Target, a DUF2267 domain-containing protein from Pseudonocardiaceae: MQYDTFISTVRDSGELPDQSAADRAVRSTLRVLGSRLAGGMPGNLASQLPGDLGEALPATGGGERFDVDGFYDRVADDEGVPRADARRHARATLATIAVAVTDEEYAHLAAQLPGEYADLLQTDLVRHR

Starting design, a 67-residue minibinder: MSREEEILEMLKPVVIKAIEENPDIDGEEIYKIMKRLLKELGVDDRQAGRIVLELILFFLSLMAARQ

The two are predicted to dock like this:
Amino acid sequence: MQYDTFISTVRDSGELPDQSAADRAVRSTLRVLGSRLAGGMPGNLASQLPGDLGEALPATGGGERFDVDGFYDRVADDEGVPRADARRHARATLATIAVAVTDEEYAHLAAQLPGEYADLLQTDLVRHR
Amino acid sequence: MSREEEILEMLKPVVIKAIEENPDIDGEEIYKIMKRLLKELGVDDRQAGRIVLELILFFLSLMAARQ
């Protein structure tokens, strides 16, 4: 996926006002995600992101432990937006990552997160089971 | 039902049983078990990636329900 397509996809699904706001929202989510992930996962993820978006991720994960509410609080603080907006932006970003990276990479990412992160990772999917 | 859907439905009970046998099991262990099983079933890497993703998301939904 090309950089412009990635950012436009996040802008549209995240209801962001422009490309600059969407770019900032994406990078804020990536920084917080990198602090939550462990080991080499942020570097692997960064290698599959378009443009220079991977620069928002550290080479190795911070391994910090916080729940999904803590995730959204950190995104809100980093981005400078209300928590509700941060949640919408983060969910849009993860949905776009799921399309942009391999299914194996996204599965491995999801495997590192506890169950309450289902809110972040499954936001647009209604389980019809 | 597609072949991919058949494999997914066959492996969901295995995820449930793994949780029952080890209630403290984490997603990384589920990931390893599922990758090994998909390799043994002869599933190609791309299709295996899609299936393991669905199984991890299934696992997370179960853990979220347990709180």
């Amino acid at each position: 996926m090309q950089y412009d397509t990635f950012i436009s996809t996040v802008r549209d699904s995240g209801e962001l006002p422009d490309q600059s706001a969407a770019d900032r929202a994406v990078r804020s989510t990536l920084r917080v995600l990198g602090s939550r992930l462990a080991g080499g996962m942020p570097g692997n993820l960064a290698s599959q992101l378009p443009g220079d978006l991977g620069e928002a991720l550290p080479a190795t994960g911070g391994g910090e432990r916080f729940d999904v509410d803590g995730f959204y609080d950190r995104v809100a603080d980093d981005e400078g937006v209300p928590r509700a907006d941060a949640r919408r932006h983060a969910r849009a970003t993860l949905a776009t990552i799921a399309v942009a990276v391999t299914d194996e990479e996204y599965a491995h990412l999801a495997a590192q997160l506890p169950g309450e992160y289902a809110d972040l990772l499954q936001t647009d999917l209604v389980r019809h089971r | 039902m597609s072949r991919e859907e058949e494999i997914l439905e066959m492996l969901k009970p295995v995820v449930i049983k793994a949780i029952e046998e080890n209630p403290d099991i984490d997603g990384e262990e589920i990931y390893k078990i599922m990758k090994r099983l998909l390799k043994e079933l002869g599933v190609d890497d791309r299709q295996a990636g899609r299936i393991v993703l669905e199984l991890i998301l299934f696992f997370l939904s179960l853990m979220a329900a347990r709180q």

The site is a mostly helical stretch near the target's C-terminus. From binder helix 2, E28 hydrogen-bonds to target A111 and Q112, Y31 meets target E104, A107 and H108, and K35 forms a salt bridge with target E104. Binder helix 3 lays R50, L53, I56, L57, L60 and A64 across a surface that includes target D103, Y106, A107, A110, A111, G115 and Q122.

All structures and binding effects here are computed from modelled interfaces, not measured. Each mutant carries swaps in the binder and is compared with the baseline, the best design up to that point.

What does G27A + V52A + E54D do? These residues only graze the target, at A111, A107 and R127 respectively.

Result: Predicted affinity is much lower. A27 packs on target A111 and D54 forms a salt bridge with target R127, while A52 has no lasting contact. The binder shifts, losing E28's backbone hydrogen bond to target A111. The added methyl at 27 may push it aside, though no swap is isolated.

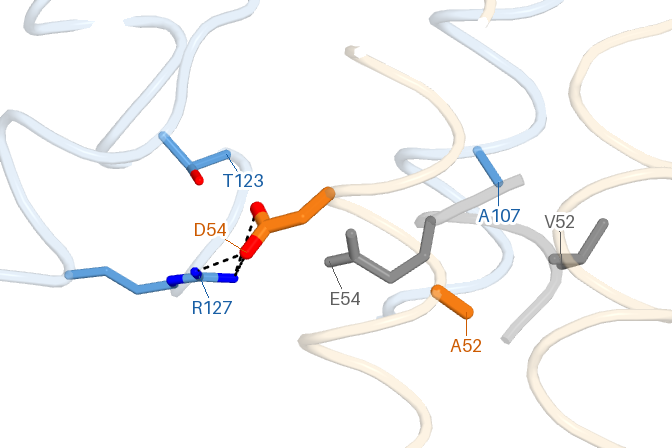
E54D and V52A near target A107, T123 and R127, with old side chains gray, new ones orange and target residues blue. Throughout, dashed lines are the polar contacts of just the one model drawn; a bond that most other predictions lack is treated as absent in the text.

How does Y31A + R50E + F58A fare? Y31 hydrogen-bonds to target E104 and packs on A107 and H108. R50 rests on target D103, and F58 brushes target Q122.

Result: The mutant is far less likely to bind, by the model, and has no reliable placement. Losing the tyrosine ring and putting a negative charge near target D103 are both plausible causes.

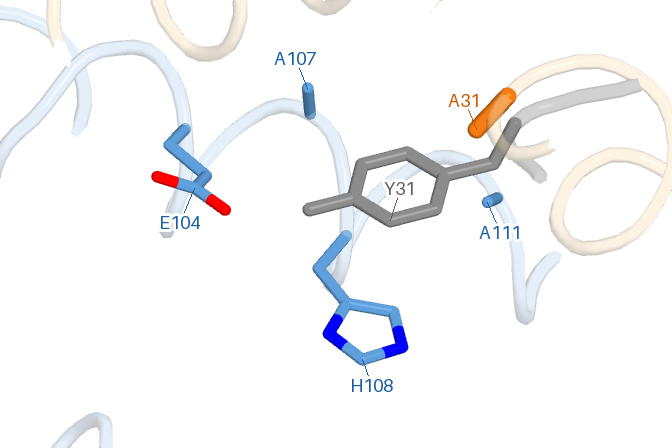
Y31A, overlaid on the baseline pose, with target E104, A107, H108 and A111.

What happens with K35A + E54R + L57Y? K35 pairs with target E104, E54 skims target R127, and L57 packs on target Q122 and makes a backbone hydrogen bond with it.

Result: The modelled interface deteriorates sharply. Y57 packs on target Y106 and T123, but neither A35 nor R54 holds a contact. Target E104 loses both its salt bridge and its hydrogen bond from Y31, which probably contributes.

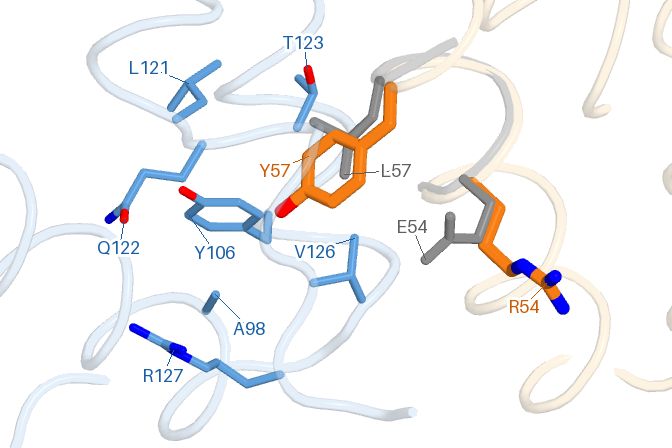
L57Y and E54R with target Y106, Q122, T123 and R127.

What comes of E28Q + L53W + S61P? E28 hydrogen-bonds to target A111 and Q112, L53 packs on target D103, Y106 and A107, and S61 lightly touches target Q122.

Result: This mutant badly underperforms in silico, with no trustworthy pose. Tryptophan may be too large for the space at 53, and proline tends to disrupt helices, but their effects cannot be separated from that of E28Q.

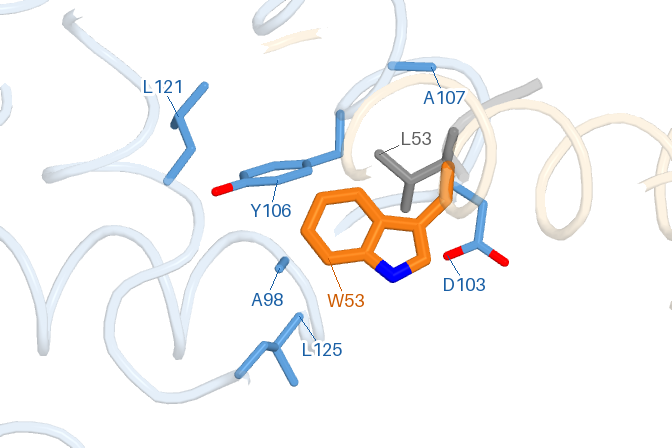
L53W, overlaid on the baseline pose, with target D103, Y106 and A107.

What is the effect of E21R? E21 sits in helix 1 and has no regular contact with the target.

Result: Predicted affinity is higher, and E21R enters the baseline. R21 makes no steady contact either, and L57 loses its backbone hydrogen bond to target Q122, so contacts do not explain the gain. A less negative binder might suit this acidic target.

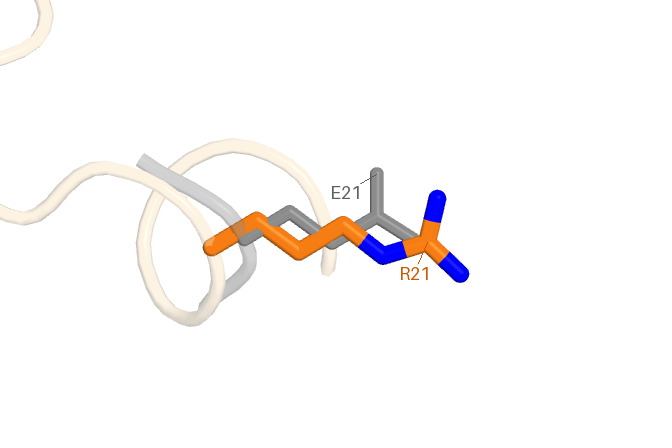
E21R, with no target residue near enough to draw.

How does G27Y compare? G27, in helix 2, just reaches target A111.

Result: The modelled interaction gets much weaker. The binder adopts a different pose, in which Y27 packs on target M1, T9 and V99 and hydrogen-bonds to T9. With the shift seen earlier in the alanine mutant, this suggests that the original pose leaves little room for a side chain at 27.

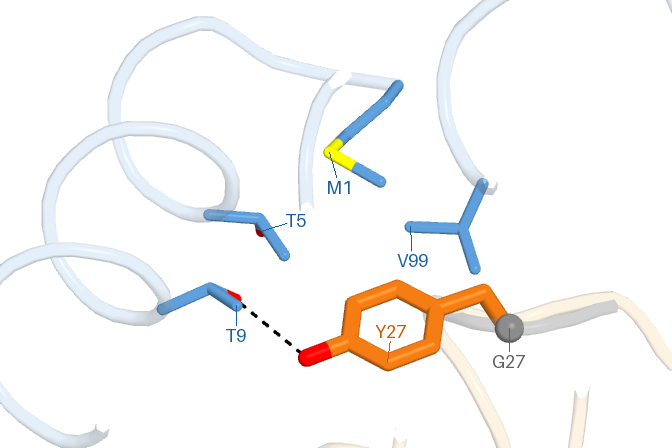
G27Y with target M1, T5, T9 and V99, the old binder overlaid on the new pose.

What does E29Q + I56V + A64N change? E29 has no steady target partner, I56 packs on target A110 and A111, and A64 now only grazes target G115 and A118.

Result: The modelled interface improves, and all three swaps are kept. V56 covers the same alanines, N64 packs on target G115, and Q29 stays out of contact. E28 gains packing on target A111. The smaller valine may let the helices sit closer, but the credit belongs to the group.

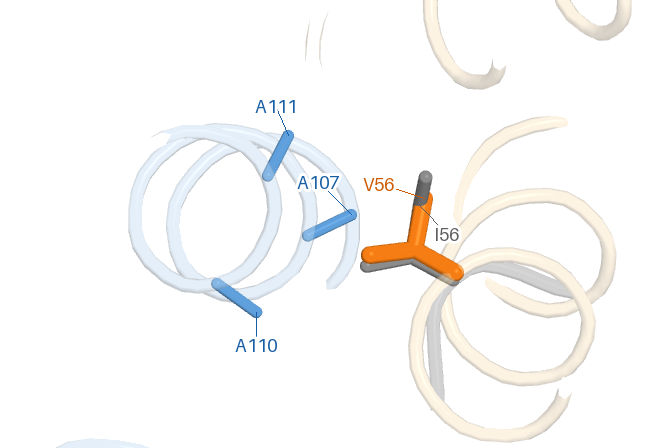
I56V with target A107, A110 and A111.

What about L53V? L53, in helix 3, lies against target D103, Y106 and A107.

Result: Predicted affinity is far lower. V53 touches the same residues, but packing is lost between Y31 and target A111 and between L57 and target Q122. New hydrogen bonds, from Y31 to target H108 and S61 to target Q122, do not compensate. Leucine's length and shape seem to matter for seating the binder.

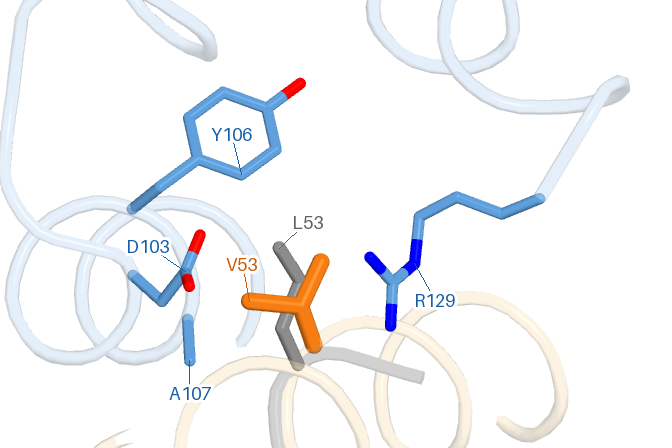
L53V with target D103, Y106, A107 and R129.

Where does E28R + L53Q + L60V lead? E28 packs on and hydrogen-bonds to target A111 and Q112. L53 covers target D103, Y106 and A107, and L60 rests on target A110.

Result: By the model, binding is much less likely, and no convincing pose emerges. The mutant reverses a charge, makes a hydrophobic contact polar and shortens another. Any of these could unsettle the interface.

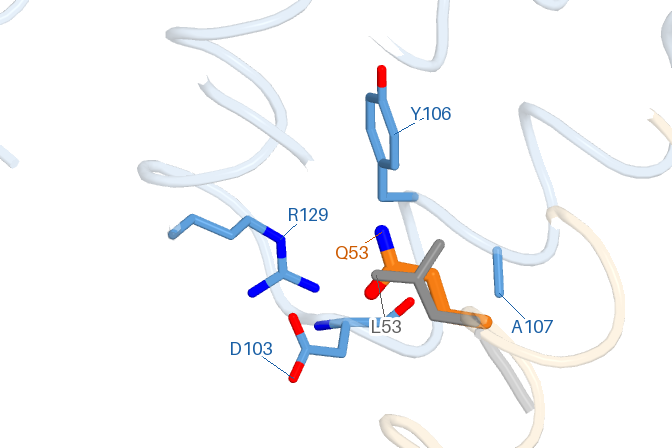
L53Q, overlaid on the baseline pose, with target D103, Y106, A107 and R129.

What does L41R do? L41 belongs to helix 2 and has no persistent target contact.

Result: Predicted affinity is about the same, and the swap is not kept. R41 also stays clear of the target. Adding positive charge away from the site is evidently not always enough to help.

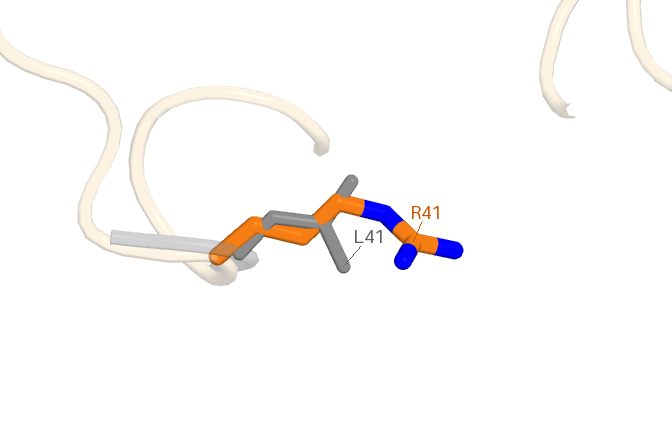
L41R, with no target residue close enough to show.

How does S61E fare? S61, in helix 3, makes only glancing contact with target Q122.

Result: The modelled interaction is essentially unchanged, so the baseline stands. E61 packs on target Q122 and forms a salt bridge with target R127. Such a pair may gain little if exposed, since both charges already interact well with water.

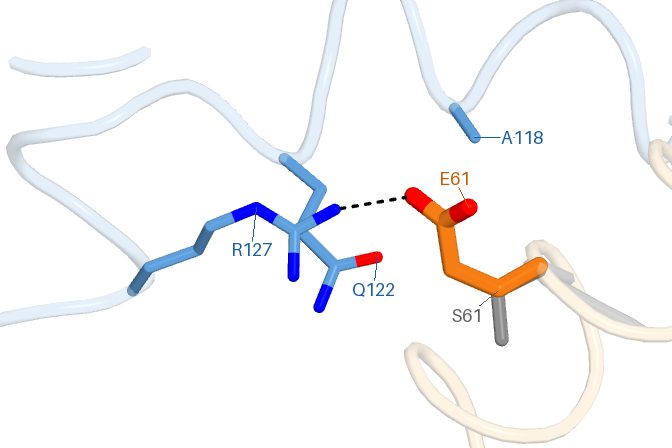
S61E with target A118, Q122 and R127.

What follows from G27E + Y31V + V56T? G27 skims target A111. Y31 hydrogen-bonds to target E104 and packs along E104, A107, H108 and A111, while V56 covers target A110 and A111.

Result: The mutant underperforms heavily in silico and cannot be placed with confidence. Glutamate may crowd position 27, valine lacks tyrosine's reach and hydroxyl, and threonine brings a polar group to the target's alanines. Their shares are unknown.

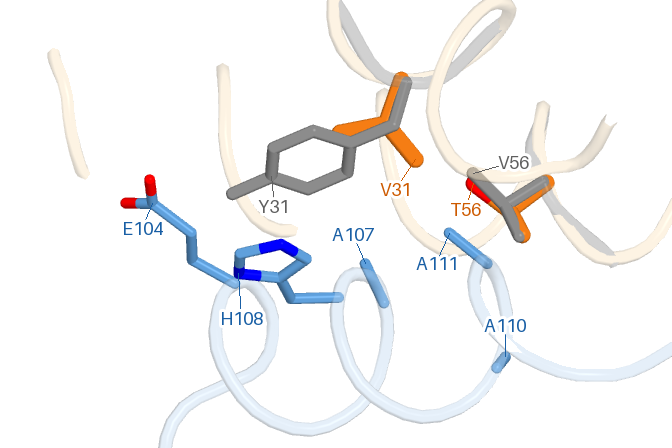
Y31V and V56T, overlaid on the baseline pose, with target E104, A107, H108, A110 and A111.

What happens with K35Y + M63A + N64Y? K35 forms the salt bridge with target E104. M63 brushes target G115, and N64 packs on it.

Result: The modelled interface deteriorates greatly. Y35 packs on target E104, A63 still brushes target G115, and Y64 spreads over target G115, E116 and A118. E54 gains a salt bridge with target R127, but binder K12 comes near that same positive charge, and E28 loses its hydrogen bond to target Q112. The added packing probably cannot offset these changes and the lost K35 charge pair.

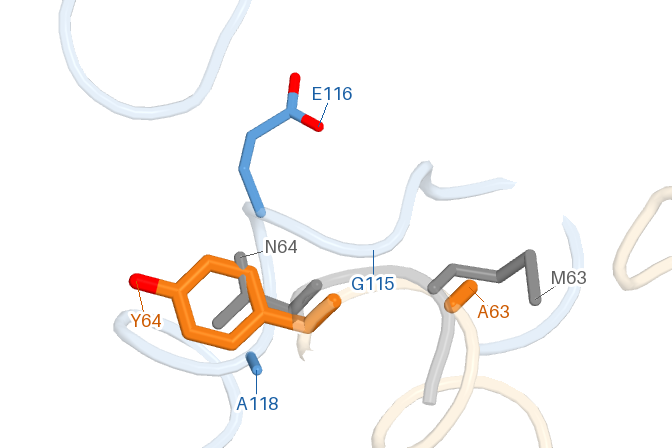
N64Y and M63A with target G115, E116 and A118.

What is the effect of R50Q? R50, in helix 3, packs on target D103.

Result: Predicted affinity is much lower. Q50 hardly reaches target D103. Arginine's length and positive charge likely suit this acidic spot even without a salt bridge, which also fits the earlier mutant containing R50E.

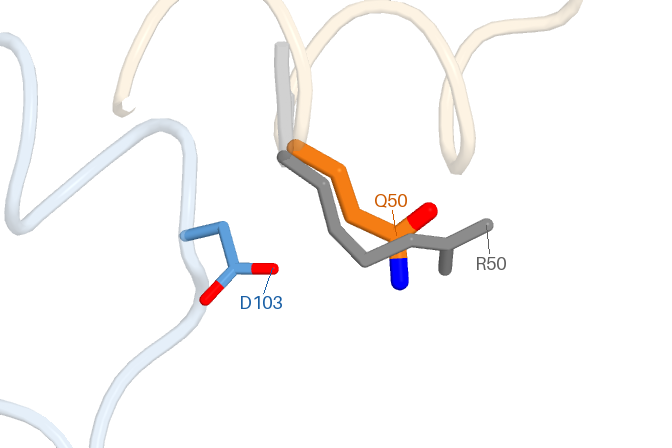
R50Q with target D103.

How does L53Y + L57S + M63Y compare? L53 sits on target D103, Y106 and A107, L57 packs on target Q122, and M63 grazes target G115.

Result: The model rates this mutant far less likely to bind and finds no dependable pose. Tyrosine may fit poorly at 53, and serine removes most of the packing surface at 57, though neither is tested alone.

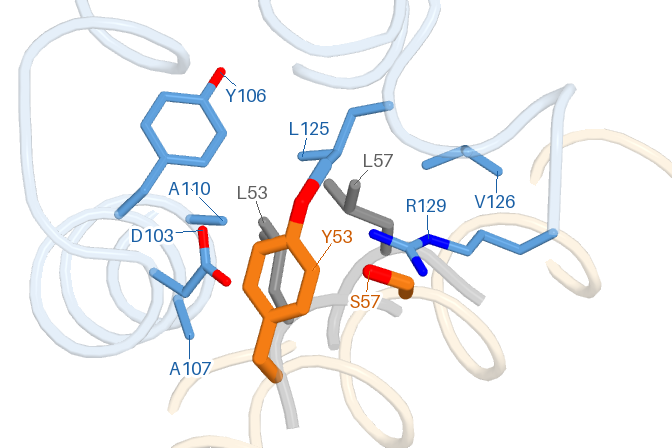
L53Y and L57S, overlaid on the baseline pose, with target D103, Y106, A107 and V126.

What comes of L60F? L60, in helix 3, packs on target A110.

Result: The modelled interaction gets considerably weaker. F60 reaches target A110, A111, L113 and G115. However, E28 loses its packing on target A111 and its hold on Q112, hydrogen-bonding to target H108 instead. The ring may fit this spot less well than leucine, disturbing helix 2 despite its wider reach.

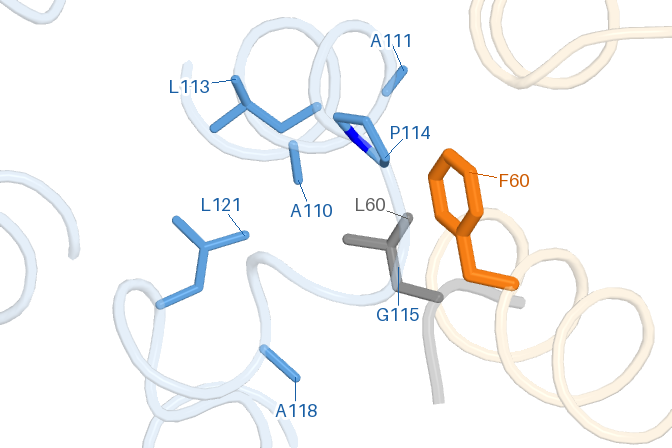
L60F with target A110, A111, L113 and G115.

What does L38I + V52L + S61E do? L38 has no steady target contact, while V52 and S61 lightly touch target A107 and Q122 respectively.

Result: The mutant outperforms the baseline in silico and replaces it. I38 remains out of contact, L52 grazes target E104 and A107, and E61 packs on target Q122. E28 trades packing on target A111 and Q112 for a hydrogen bond to target H108. Since S61E alone was neutral, the other swaps or the combination probably account for the gain, perhaps through packing within the binder.

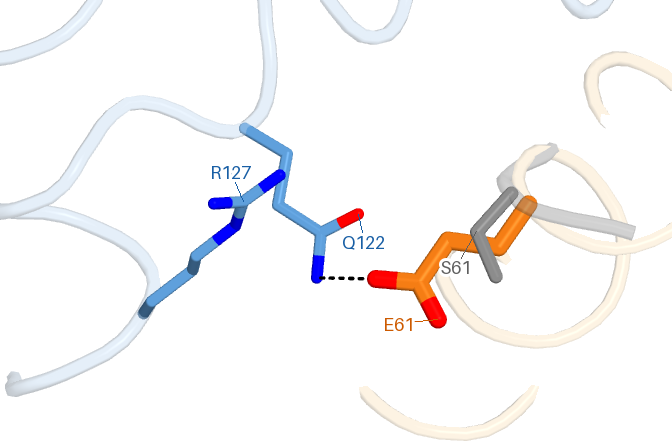
S61E with target Q122 and R127.

What happens with Y31Q + L57F + L60Q? Y31 hydrogen-bonds to target E104 and packs from there to A111. L57 rests on target Q122, and L60 on target A110 and G115.

Result: Predicted affinity is lower. Q31 hydrogen-bonds to target H108 but leaves E104 and A107, and E28 loses its own bond to target H108. F57 packs on target Y106, Q122, V126 and R127. Q60 hydrogen-bonds to target Q122 and the backbone of A110 and L113. These gains may not repay the lost tyrosine and leucine packing.

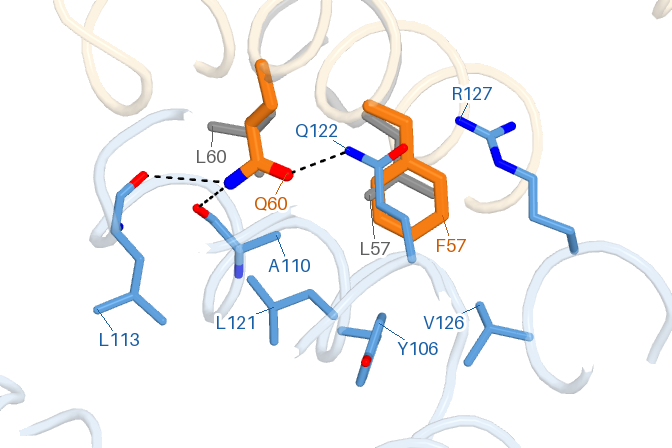
L60Q and L57F with target Y106, A110, L113, Q122, V126 and R127.

The best design carries E21R + E29Q + L38I + V52L + I56V + S61E + A64N. Its predicted affinity is much higher than that of the start, and its interface is modelled with confidence.

Final design: MSREEEILEMLKPVVIKAIERNPDIDGEQIYKIMKRLIKELGVDDRQAGRILLELVLFFLELMNARQ

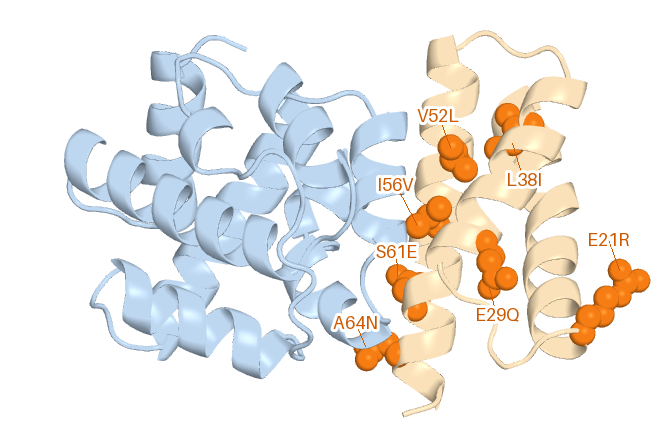
The final complex, with the target pale blue, the binder pale orange and side chains that differ from the start as orange spheres.

For this target, the predictions favor moderately sized hydrophobic side chains on binder helix 3: L53 against target D103, Y106 and A107, V56 over target A107, A110 and A111, L57 on target Q122, and L60 on target A110 and G115. They also favor keeping R50, which starts out beside target D103.

On helix 2, the favored set is glycine at 27, E28 hydrogen-bonding to target H108 and the A111 backbone, tyrosine at 31 along target E104 to A111, and positive K35 paired with target E104. Polar residues line the rim, with E54 at target R129, E61 at target Q122, N64 at target G115 and Q67 at target E116.

Single swaps argue most directly against bulk at 27 or 60, a shorter side chain at 53 and a shorter, neutral one at 50. Evidence for the other positions comes mostly from combined swaps and is less certain. The predicted gains come from modest or peripheral changes that leave the central contacts largely in place.